# Reshaping an antibody against a bacterial DUF4160 protein

An arginine projects from a helix of the target, a bacterial DUF4160 domain-containing protein, offering an antibody both a positive charge and a long side chain to lie against. The rest of the site includes a pair of strand leucines and a loop bearing threonine, tryptophan and lysine.

Target sequence: MTTKERFRDKYRLELRERDHGPAHVHLVGGEIDVIIYLDSLLSEGTWPKGLRQEVLNWIEQHRTQLMEDWKQWHP

Starting antibody Fv: VH: QVQLVQSGAEVKKPGASVKVSCKASGYTSKFQFIEWVRQAPRQGLEWMGEIMLVLNSTRLNQKFKDRVTMTRDTSTSTVYMELSSLRSEDTAVYYCAREEGEHQLEYWGQGTLVTVSS VL: DIVMTQTPLSLSVTPGQPASISCRSSQSLRVSPDDQVLYWYLHKPGQPPQLLIYEASNRASGVPDRFSGSGSGTDFTLKISRVEAEDVGVYYCMQGKQPLITFGGGTKVEIK

A model of the two together, with the target as the first chain:
């Protein structure tokens, strides 16, 4: 997996090379593991309070690069 | 000052469809959901589903999945909930609400009464 | 689906007396050590639902301090220290843990 960004010094946004299915990333830290789909920005898992808007905004701004990185690992 | 303004009351026959609108004024973040909740007479609150205002991404209660369509018009900051194949049991007040993160429903529309009768 | 069970179904309260409403979830509503995705609403006739308590214990803006919420995990309580006539309505707990929102069955509070 490749860490793409960190939030609140505690959470990592990861792209996992061996995952499959629709293009997605993970936000992980402590008990948190939120799957975020790059095409819909829908998620699975429950967000820490106040973090969803910040993380989704970052993903939207970097969506093209994240999709390119996904395609590189999941031909 | 966030406001959610819904369309007016409707009377429908069984088998018809109804489309309720919810216009959000004031600041709305790109990724906030608009939630739809209904209350039938003498019943509790029931969640129907949600839609992101800016994106066309929805999540629906399985109970309604085959009969509910949620859409949005970003130019007017309006979301729509359409319920098809209406039954008398669908008589209810339908509310929209804006979540404030992690499904905190702080702002609610005034409600729309839909009456289904033959 | 997370089932939310409220008790009692109704309360008849003498004005000025306390009231207590219980909410139990079929699964833990904890999402981090400090966060519970449990909310309380009051639904008065002719009005939309009003948020009273968010994250189990925090009063929403404008909510009087006679309302308090407590609990964690699966067991939660809403207390009204002195019930007033304006508190009449149906109280609902709600869980916001993904992917499905569910409400408790409601507790009707009346003045006797």
């Amino acid at each position: 997996m490749t860490t793409k960004e960190r939030f609140r010094d505690k959470y990592r946004l990861e792209l996992r090379e061996r995952d499959h299915g629709p293009a997605h990333v993970h936000l992980v830290g402590g008990e948190i593991d939120v799957i975020i789909y790059l095409d819909s920005l829908l998620s699975e898992g429950t967000w820490p309070k106040g973090l969803r808007q910040e993380v989704l905004n970052w993903i939207e701004q970097h969506r093209t690069q994240l999709m390119e990185d996904w395609k590189q690992w999941h031909p | 000052q966030v406001q959610l303004v819904q369309s007016g009351a409707e009377v429908k026959k069984p088998g018809a469809s109804v489309k309720v609108s919810c216009k959000a004024s004031g600041y709305t973040s790109k990724f906030q959901f608009i939630e739809w909740v209904r209350q039938a007479p003498r019943q509790g609150l029931e969640w129907m589903g949600e839609i992101m205002l800016v994106l066309n991404s929805t999540r629906l209660n399985q109970k309604f999945k085959d009969r509910v369509t949620m859409t949005r018009d970003t130019s007017t900051s309006t979301v729509y909930m359409e319920l098809s194949s209406l039954r008398s049991e669908d008589t209810a007040v339908y509310y929209c609400a804006r979540e404030e993160g992690e499904h905190q429903l702080e702002y609610w529309g005034q409600g729309t009464l839909v009456t289904v009768s033959s | 689906d997370i089932v939310m069970t409220q008790t009692p179904l109704s309360l008849s309260v003498t004005p000025g007396q306390p009231a207590s409403i219980s909410c139990r979830s079929s699964q833990s509503l904890r999402v981090s050590p400090d966060d519970q995705v449990l909310y309380w609403y009051l639904h008065k006739p002719g009005q939309p639902p009003q948020l009273l308590i968010y994250e189990a214990s925090n009063r929403a803006s404008g909510v009087p301090d006679r309302f308090s919420g407590s609990g964690s995990g699966t067991d939660f309580t809403l207390k009204i220290s002195r019930v007033e006539a304006e508190d009449v309505g149906v109280y609902y707990c709600m869980q916001g843990k993904q992917p499905l929102i569910t409400f408790g069955g409601g507790t009707k509070v009346e003045i006797k």

Antibody residues are marked HC (heavy chain) or LC (light chain) and numbered sequentially along each chain; unmarked residues belong to the target. Every structure here is modeled, and every verdict on binding is a prediction drawn from those models, not a measurement.

At the start, the arginine, R52, forms a salt bridge with HC E99 and rests against HC F33. HC F31 lies along the helix, CDR-H2 covers S40 through S43, and the light chain reaches E31, T46 and K49. Each round mutates the best design so far, the current lead, and is compared with it.

## Round 1: HC G101D

HC G101 in CDR-H3, which only grazes R52, becomes aspartate. Predicted affinity holds level, so the starting design stays. The aspartate hydrogen-bonds to the G50 backbone while LC K97 loses touch with T46, possibly an even trade.

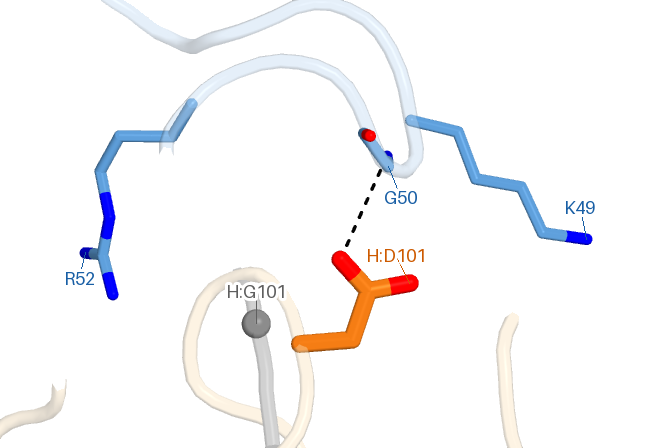
HC G101D, with the old residue in gray, the new one in orange and target K49, G50 and R52 in blue. Only one of the repeated predictions is pictured each time, with dashes for its possible hydrogen bonds; some don't hold up in repeat predictions, and the text doesn't count them.

## Round 2: HC R59F and LC K97A

Phenylalanine replaces HC R59, a CDR-H2 residue hydrogen-bonded to the S43 backbone, and alanine replaces LC K97, which meets T46 from CDR-L3. Predicted affinity falls sharply, and both are discarded. The variant cannot be placed reliably on the target. Phenylalanine cannot make arginine's hydrogen bond and alanine has little reach, so either could be responsible.

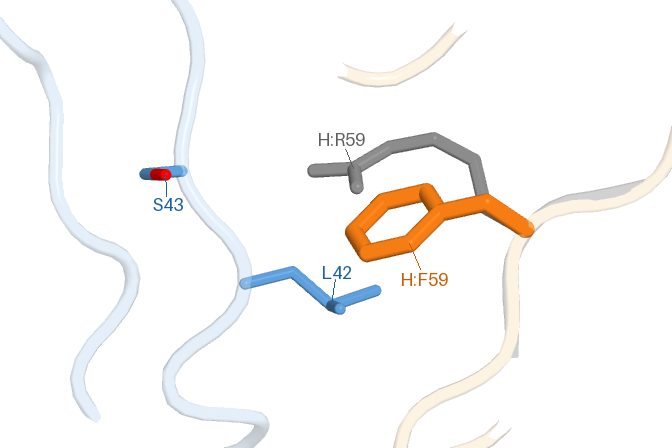
HC R59F near L42 and S43, with the variant laid onto the earlier design's pose.

## Round 3: HC S29L and LC K97Y

HC S29 in CDR-H1, hydrogen-bonded to Q53, becomes leucine, while LC K97, against T46, becomes tyrosine. Predicted affinity rises, making this the current lead. Leucine packs against Q53 and tyrosine against T46. Elsewhere, LC Q98 gains a hydrogen bond to S43, and HC E102 releases K49 and G50. Better packing may explain the gain, though neither mutation can be credited alone.

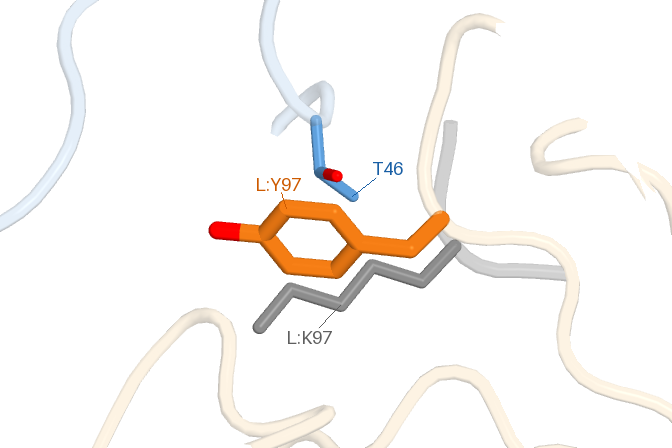
LC K97Y beside T46.

## Round 4: HC L29Q and LC V31Q

Glutamines replace HC L29, which touches Q53, and LC V31 in CDR-L1, which touches T46. With predicted affinity about the same, neither is kept. HC Q29 still meets Q53, LC Q31 contacts I32 and hydrogen-bonds to T46, and HC K30 bonds to Q53 and N57. However, LC Y97 leaves T46 and LC Q98 leaves S43, perhaps cancelling those additions.

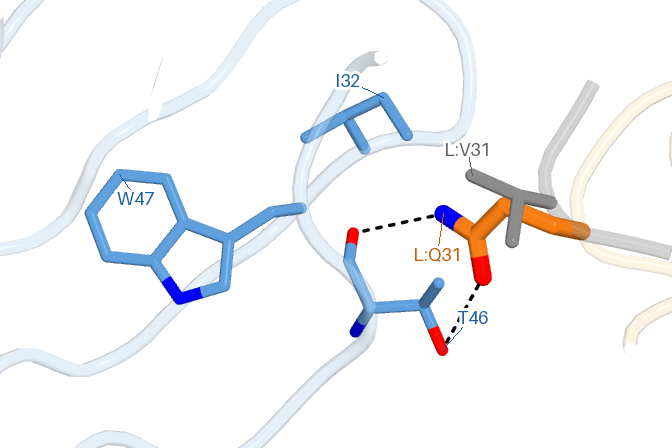
LC V31Q with I32, T46 and W47.

## Round 5: HC G101D

HC G101, still brushing R52, becomes aspartate again, now in the round 3 design. Predicted affinity scarcely moves, and glycine stays. The bond to the G50 backbone forms with nothing lost elsewhere, suggesting that it barely repays the cost of stripping water from a charged group.

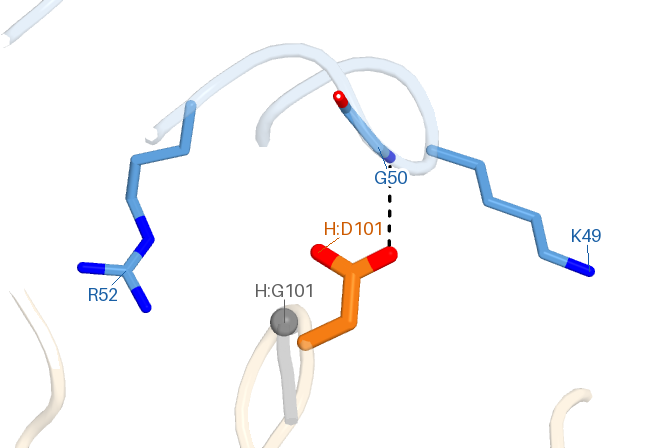
HC G101D near K49, G50 and R52.

## Round 6: HC S57V and LC Q98W

HC S57 in CDR-H2 bonds to the S40 backbone and nestles against S40 and L42; LC Q98 in CDR-L3 bonds to S43. They become valine and tryptophan, respectively. Predicted affinity falls, and the pair is dropped.

Tryptophan spreads over E44, G45 and T46, but valine, lacking a hydroxyl, keeps only L42. HC F33 also loses L42, HC F31 loses E60, and the salt bridge from LC E55 to K49 breaks. The new packing apparently fails to cover these losses.

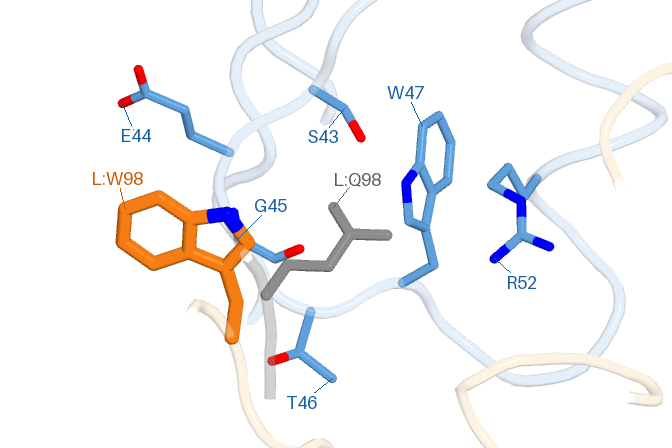
LC Q98W alongside S43 through W47 and R52.

## Round 7: HC S57T and HC G101R

Threonine takes the place of HC S57 against S40 and L42, and arginine replaces HC G101 at the fringe of R52. The result is a fall in predicted affinity, so the current lead stands. Threonine preserves serine's contacts, while arginine only skims K49 and G50. HC E102 gains contact with R52, but LC Q98 loses its S43 bond. Positive charge near K49 and R52 may be unwelcome, though threonine's extra methyl could also matter.

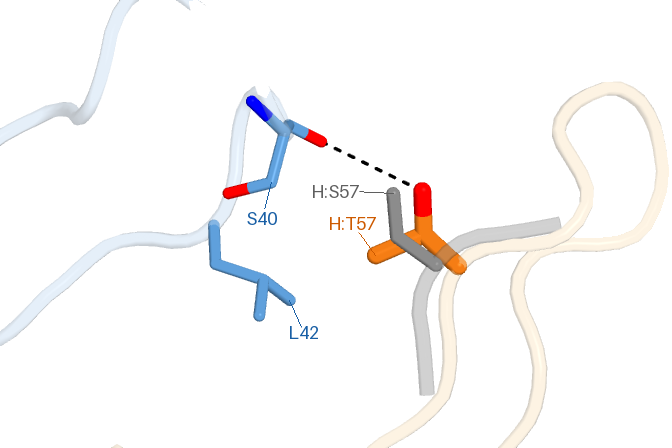
HC S57T beside S40 and L42.

## Round 8: HC L29Y

HC L29, lying against Q53, becomes tyrosine. Predicted affinity is essentially unchanged, and leucine remains. The ring meets the same glutamine, so extra bulk seems tolerated but unrewarded.

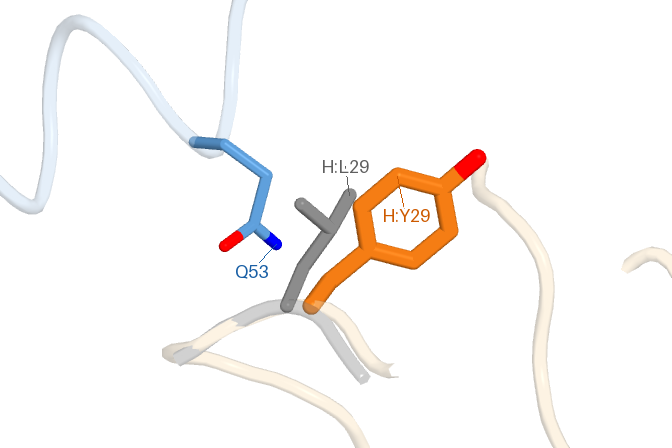
HC L29Y next to Q53.

## Round 9: HC M52W and LC E55D

HC M52 in CDR-H2, now in faint contact with S40, L41, L42 and L56, becomes tryptophan. LC E55 in CDR-L2, salt-bridged to K49, shortens to aspartate. A steep fall in predicted affinity rules the pair out. No dependable bound structure emerges, so the cause is uncertain: tryptophan may crowd the leucines, or aspartate may fall short of K49.

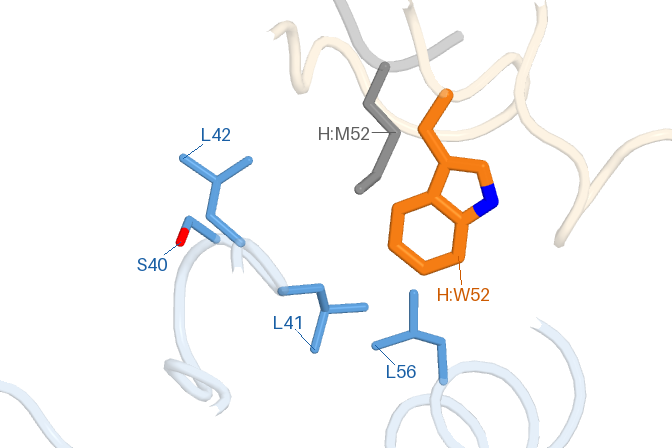
HC M52W with S40, L41, L42 and L56.

## Round 10: HC E102P

Proline replaces HC E102 in CDR-H3, which lightly touches W47 and R52. Predicted affinity stays flat, and glutamate is retained. Proline settles against both residues, but this closer contact brings no evident benefit.

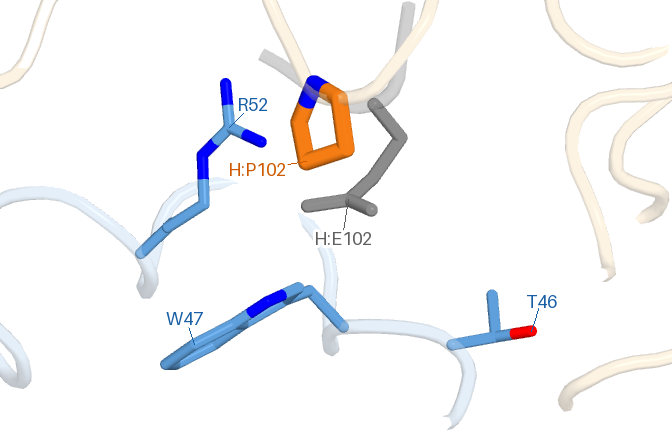
HC E102P near T46, W47 and R52.

## Round 11: HC M52L

HC M52, sitting loosely by S40, L41, L42 and L56, becomes leucine. This time predicted affinity rises, and the variant becomes the current lead. Leucine packs against L41, HC L55 reaches S40, and HC K30 bonds to N57, although HC F31 loses a backbone bond to R52. A branched, less flexible hydrophobic side chain probably fits this leucine patch better than methionine does.

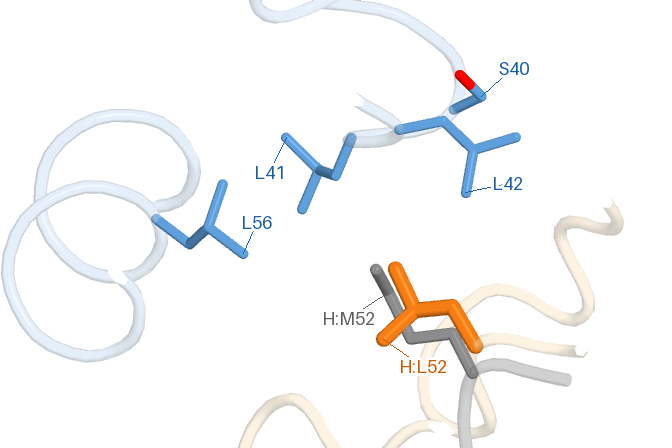
HC M52L among S40, L41, L42 and L56.

## Round 12: HC N56G and HC G101D

HC N56 in CDR-H2, with no lasting target contact, becomes glycine, and HC G101, grazing R52, becomes aspartate. Predicted affinity rises, and both pass into the current lead.

Aspartate bonds to the G50 backbone, HC E102 engages W47, and LC V37 meets T46. Meanwhile, HC L52 eases off L41, HC L55 leaves S40, and LC E55 loses its salt bridge. Glycine makes no steady contact, yet aspartate alone is neutral in earlier designs, so glycine may help by letting CDR-H2 adjust. The contacts do not settle this.

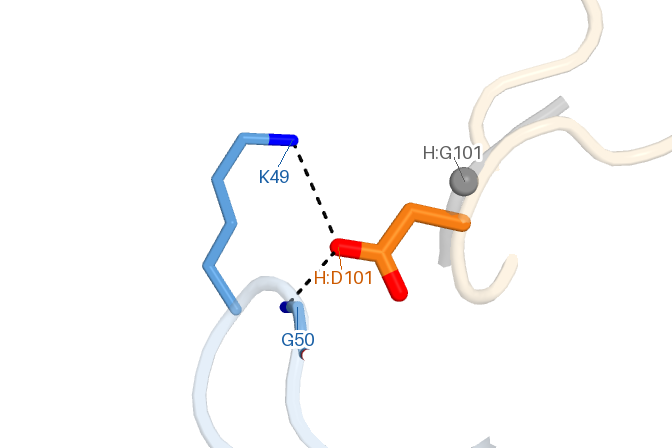
HC G101D beside K49 and G50.

## Round 13: HC D101L

Leucine replaces HC D101, the partner of the G50 backbone. Little happens to predicted affinity, and aspartate stays. Leucine hardly reaches G50, while HC E102 shifts its hydrogen bonding from the backbone of W47 to those of G50 and L51. The neighboring glutamate may be covering for the missing aspartate.

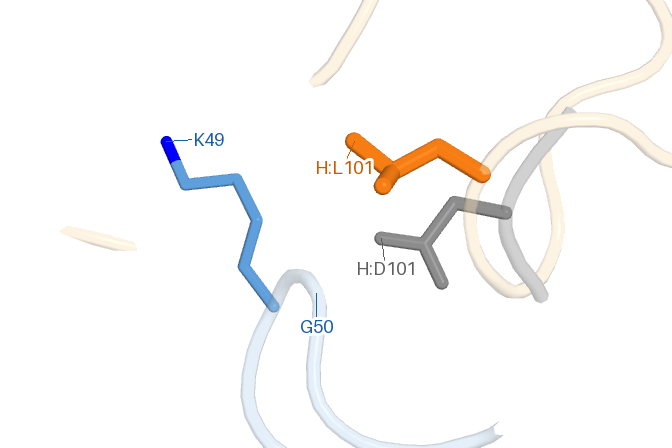
HC D101L near K49 and G50.

## Round 14: HC E102F and HC Q104E

HC E102, which bonds to the W47 backbone and leans on W47 and R52, becomes phenylalanine. HC Q104, a CDR-H3 residue without a steady target partner, becomes glutamate. Predicted affinity is comparable, so neither is adopted. The ring contacts T46, W47 and R52, and HC E104 forms a salt bridge with K49, gains that may merely offset the lost hydrogen bond.

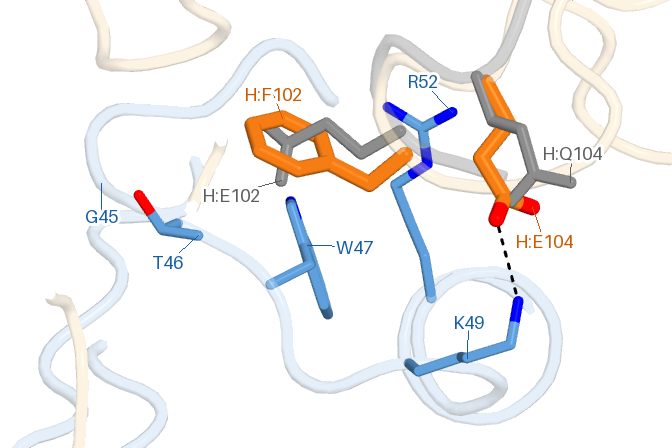
HC E102F and HC Q104E with T46, W47, K49 and R52.

## Round 15: HC F33I and HC R59K

HC F33 in CDR-H1, spanning L42 and R52, becomes isoleucine, and HC R59, bonded to the S43 backbone, becomes lysine. Predicted affinity falls, leaving the current lead in place. Lysine keeps the bond and adds contact with L42, but isoleucine reaches only R52, and the salt bridge between HC E99 and R52 disappears. The aromatic ring may help position that arginine, although this pair does not isolate its role.

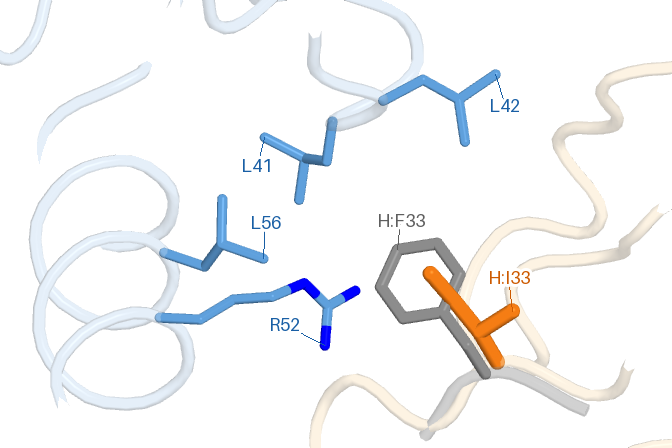
HC F33I with L41, L42, R52 and L56.

## Round 16: HC D101G and HC E102P

HC D101, bonded to G50, reverts to glycine, while HC E102, against W47 and R52, becomes proline. Predicted affinity holds steady, and the current lead is kept. The bonds to the G50 and W47 backbones vanish, but proline maintains the packing and LC E55 regains its bridge to K49. These polar contacts appear to be exchangeable.

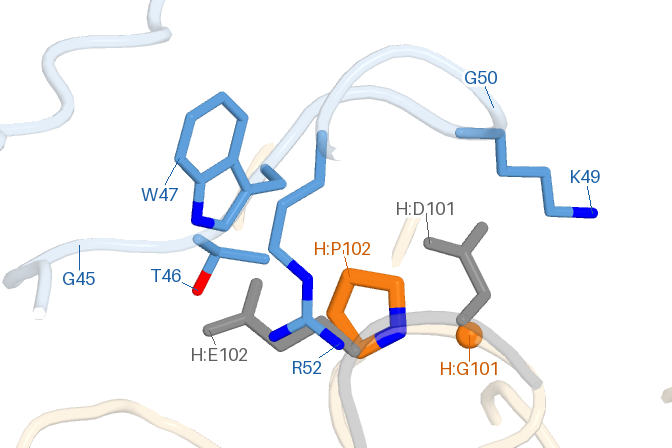
HC D101G and HC E102P near W47, K49, G50 and R52.

## The final design

The best design overall comes from round 12, with predicted affinity far above that of the start. It carries HC S29L, HC M52L, HC N56G, HC G101D and LC K97Y, and its interface is modeled with confidence.

Final sequence: VH: QVQLVQSGAEVKKPGASVKVSCKASGYTLKFQFIEWVRQAPRQGLEWMGEILLVLGSTRLNQKFKDRVTMTRDTSTSTVYMELSSLRSEDTAVYYCAREEDEHQLEYWGQGTLVTVSS VL: DIVMTQTPLSLSVTPGQPASISCRSSQSLRVSPDDQVLYWYLHKPGQPPQLLIYEASNRASGVPDRFSGSGSGTDFTLKISRVEAEDVGVYYCMQGYQPLITFGGGTKVEIK

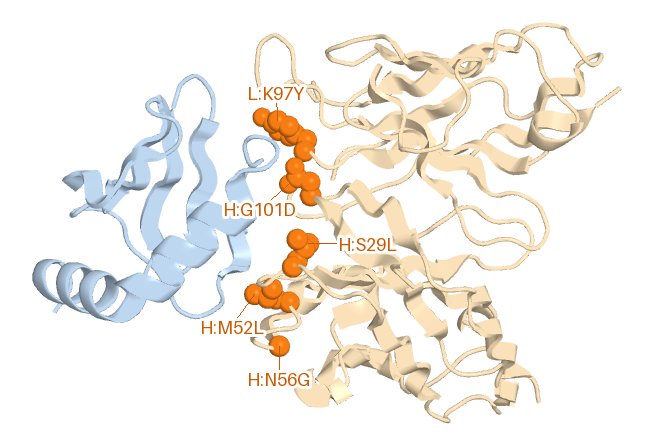
The final complex, with the target in pale blue, the antibody in pale orange and side chains that differ from the start as orange spheres.

## What this target wants from a binder

The predictions favor hydrophobic cover for the helix and the strand leucines. Aromatic HC F31 spans L41 and the helix from Q53 to E60, aromatic HC F33 links L42 with R52, and HC L55 rests on L41. Leucine at HC 52 is the one improvement shown by a lone mutation. Leucine at HC 29 with tyrosine at LC 97 is favored as a pair, as is glycine at HC 56 with aspartate at HC 101.

Around that core, the favored design matches charges: HC E99 with R52, HC K30 with E60, and LC R30 with E31. The small hydroxyl side chain of HC S57 and the long basic one of HC R59 hydrogen-bond to the target backbone at S40 and S43. HC 29, HC 101 and HC 102 accept varied side chains, and added contacts there do not by themselves raise predicted affinity.

The predictions disfavor variants that remove the ring at HC 33, put tryptophan at HC 52, branch HC 57, replace arginine at HC 59 or introduce it at HC 101. The same caution covers LC E55D, LC K97A and LC Q98W, because each of these warnings comes from a double mutation in which either partner could be at fault.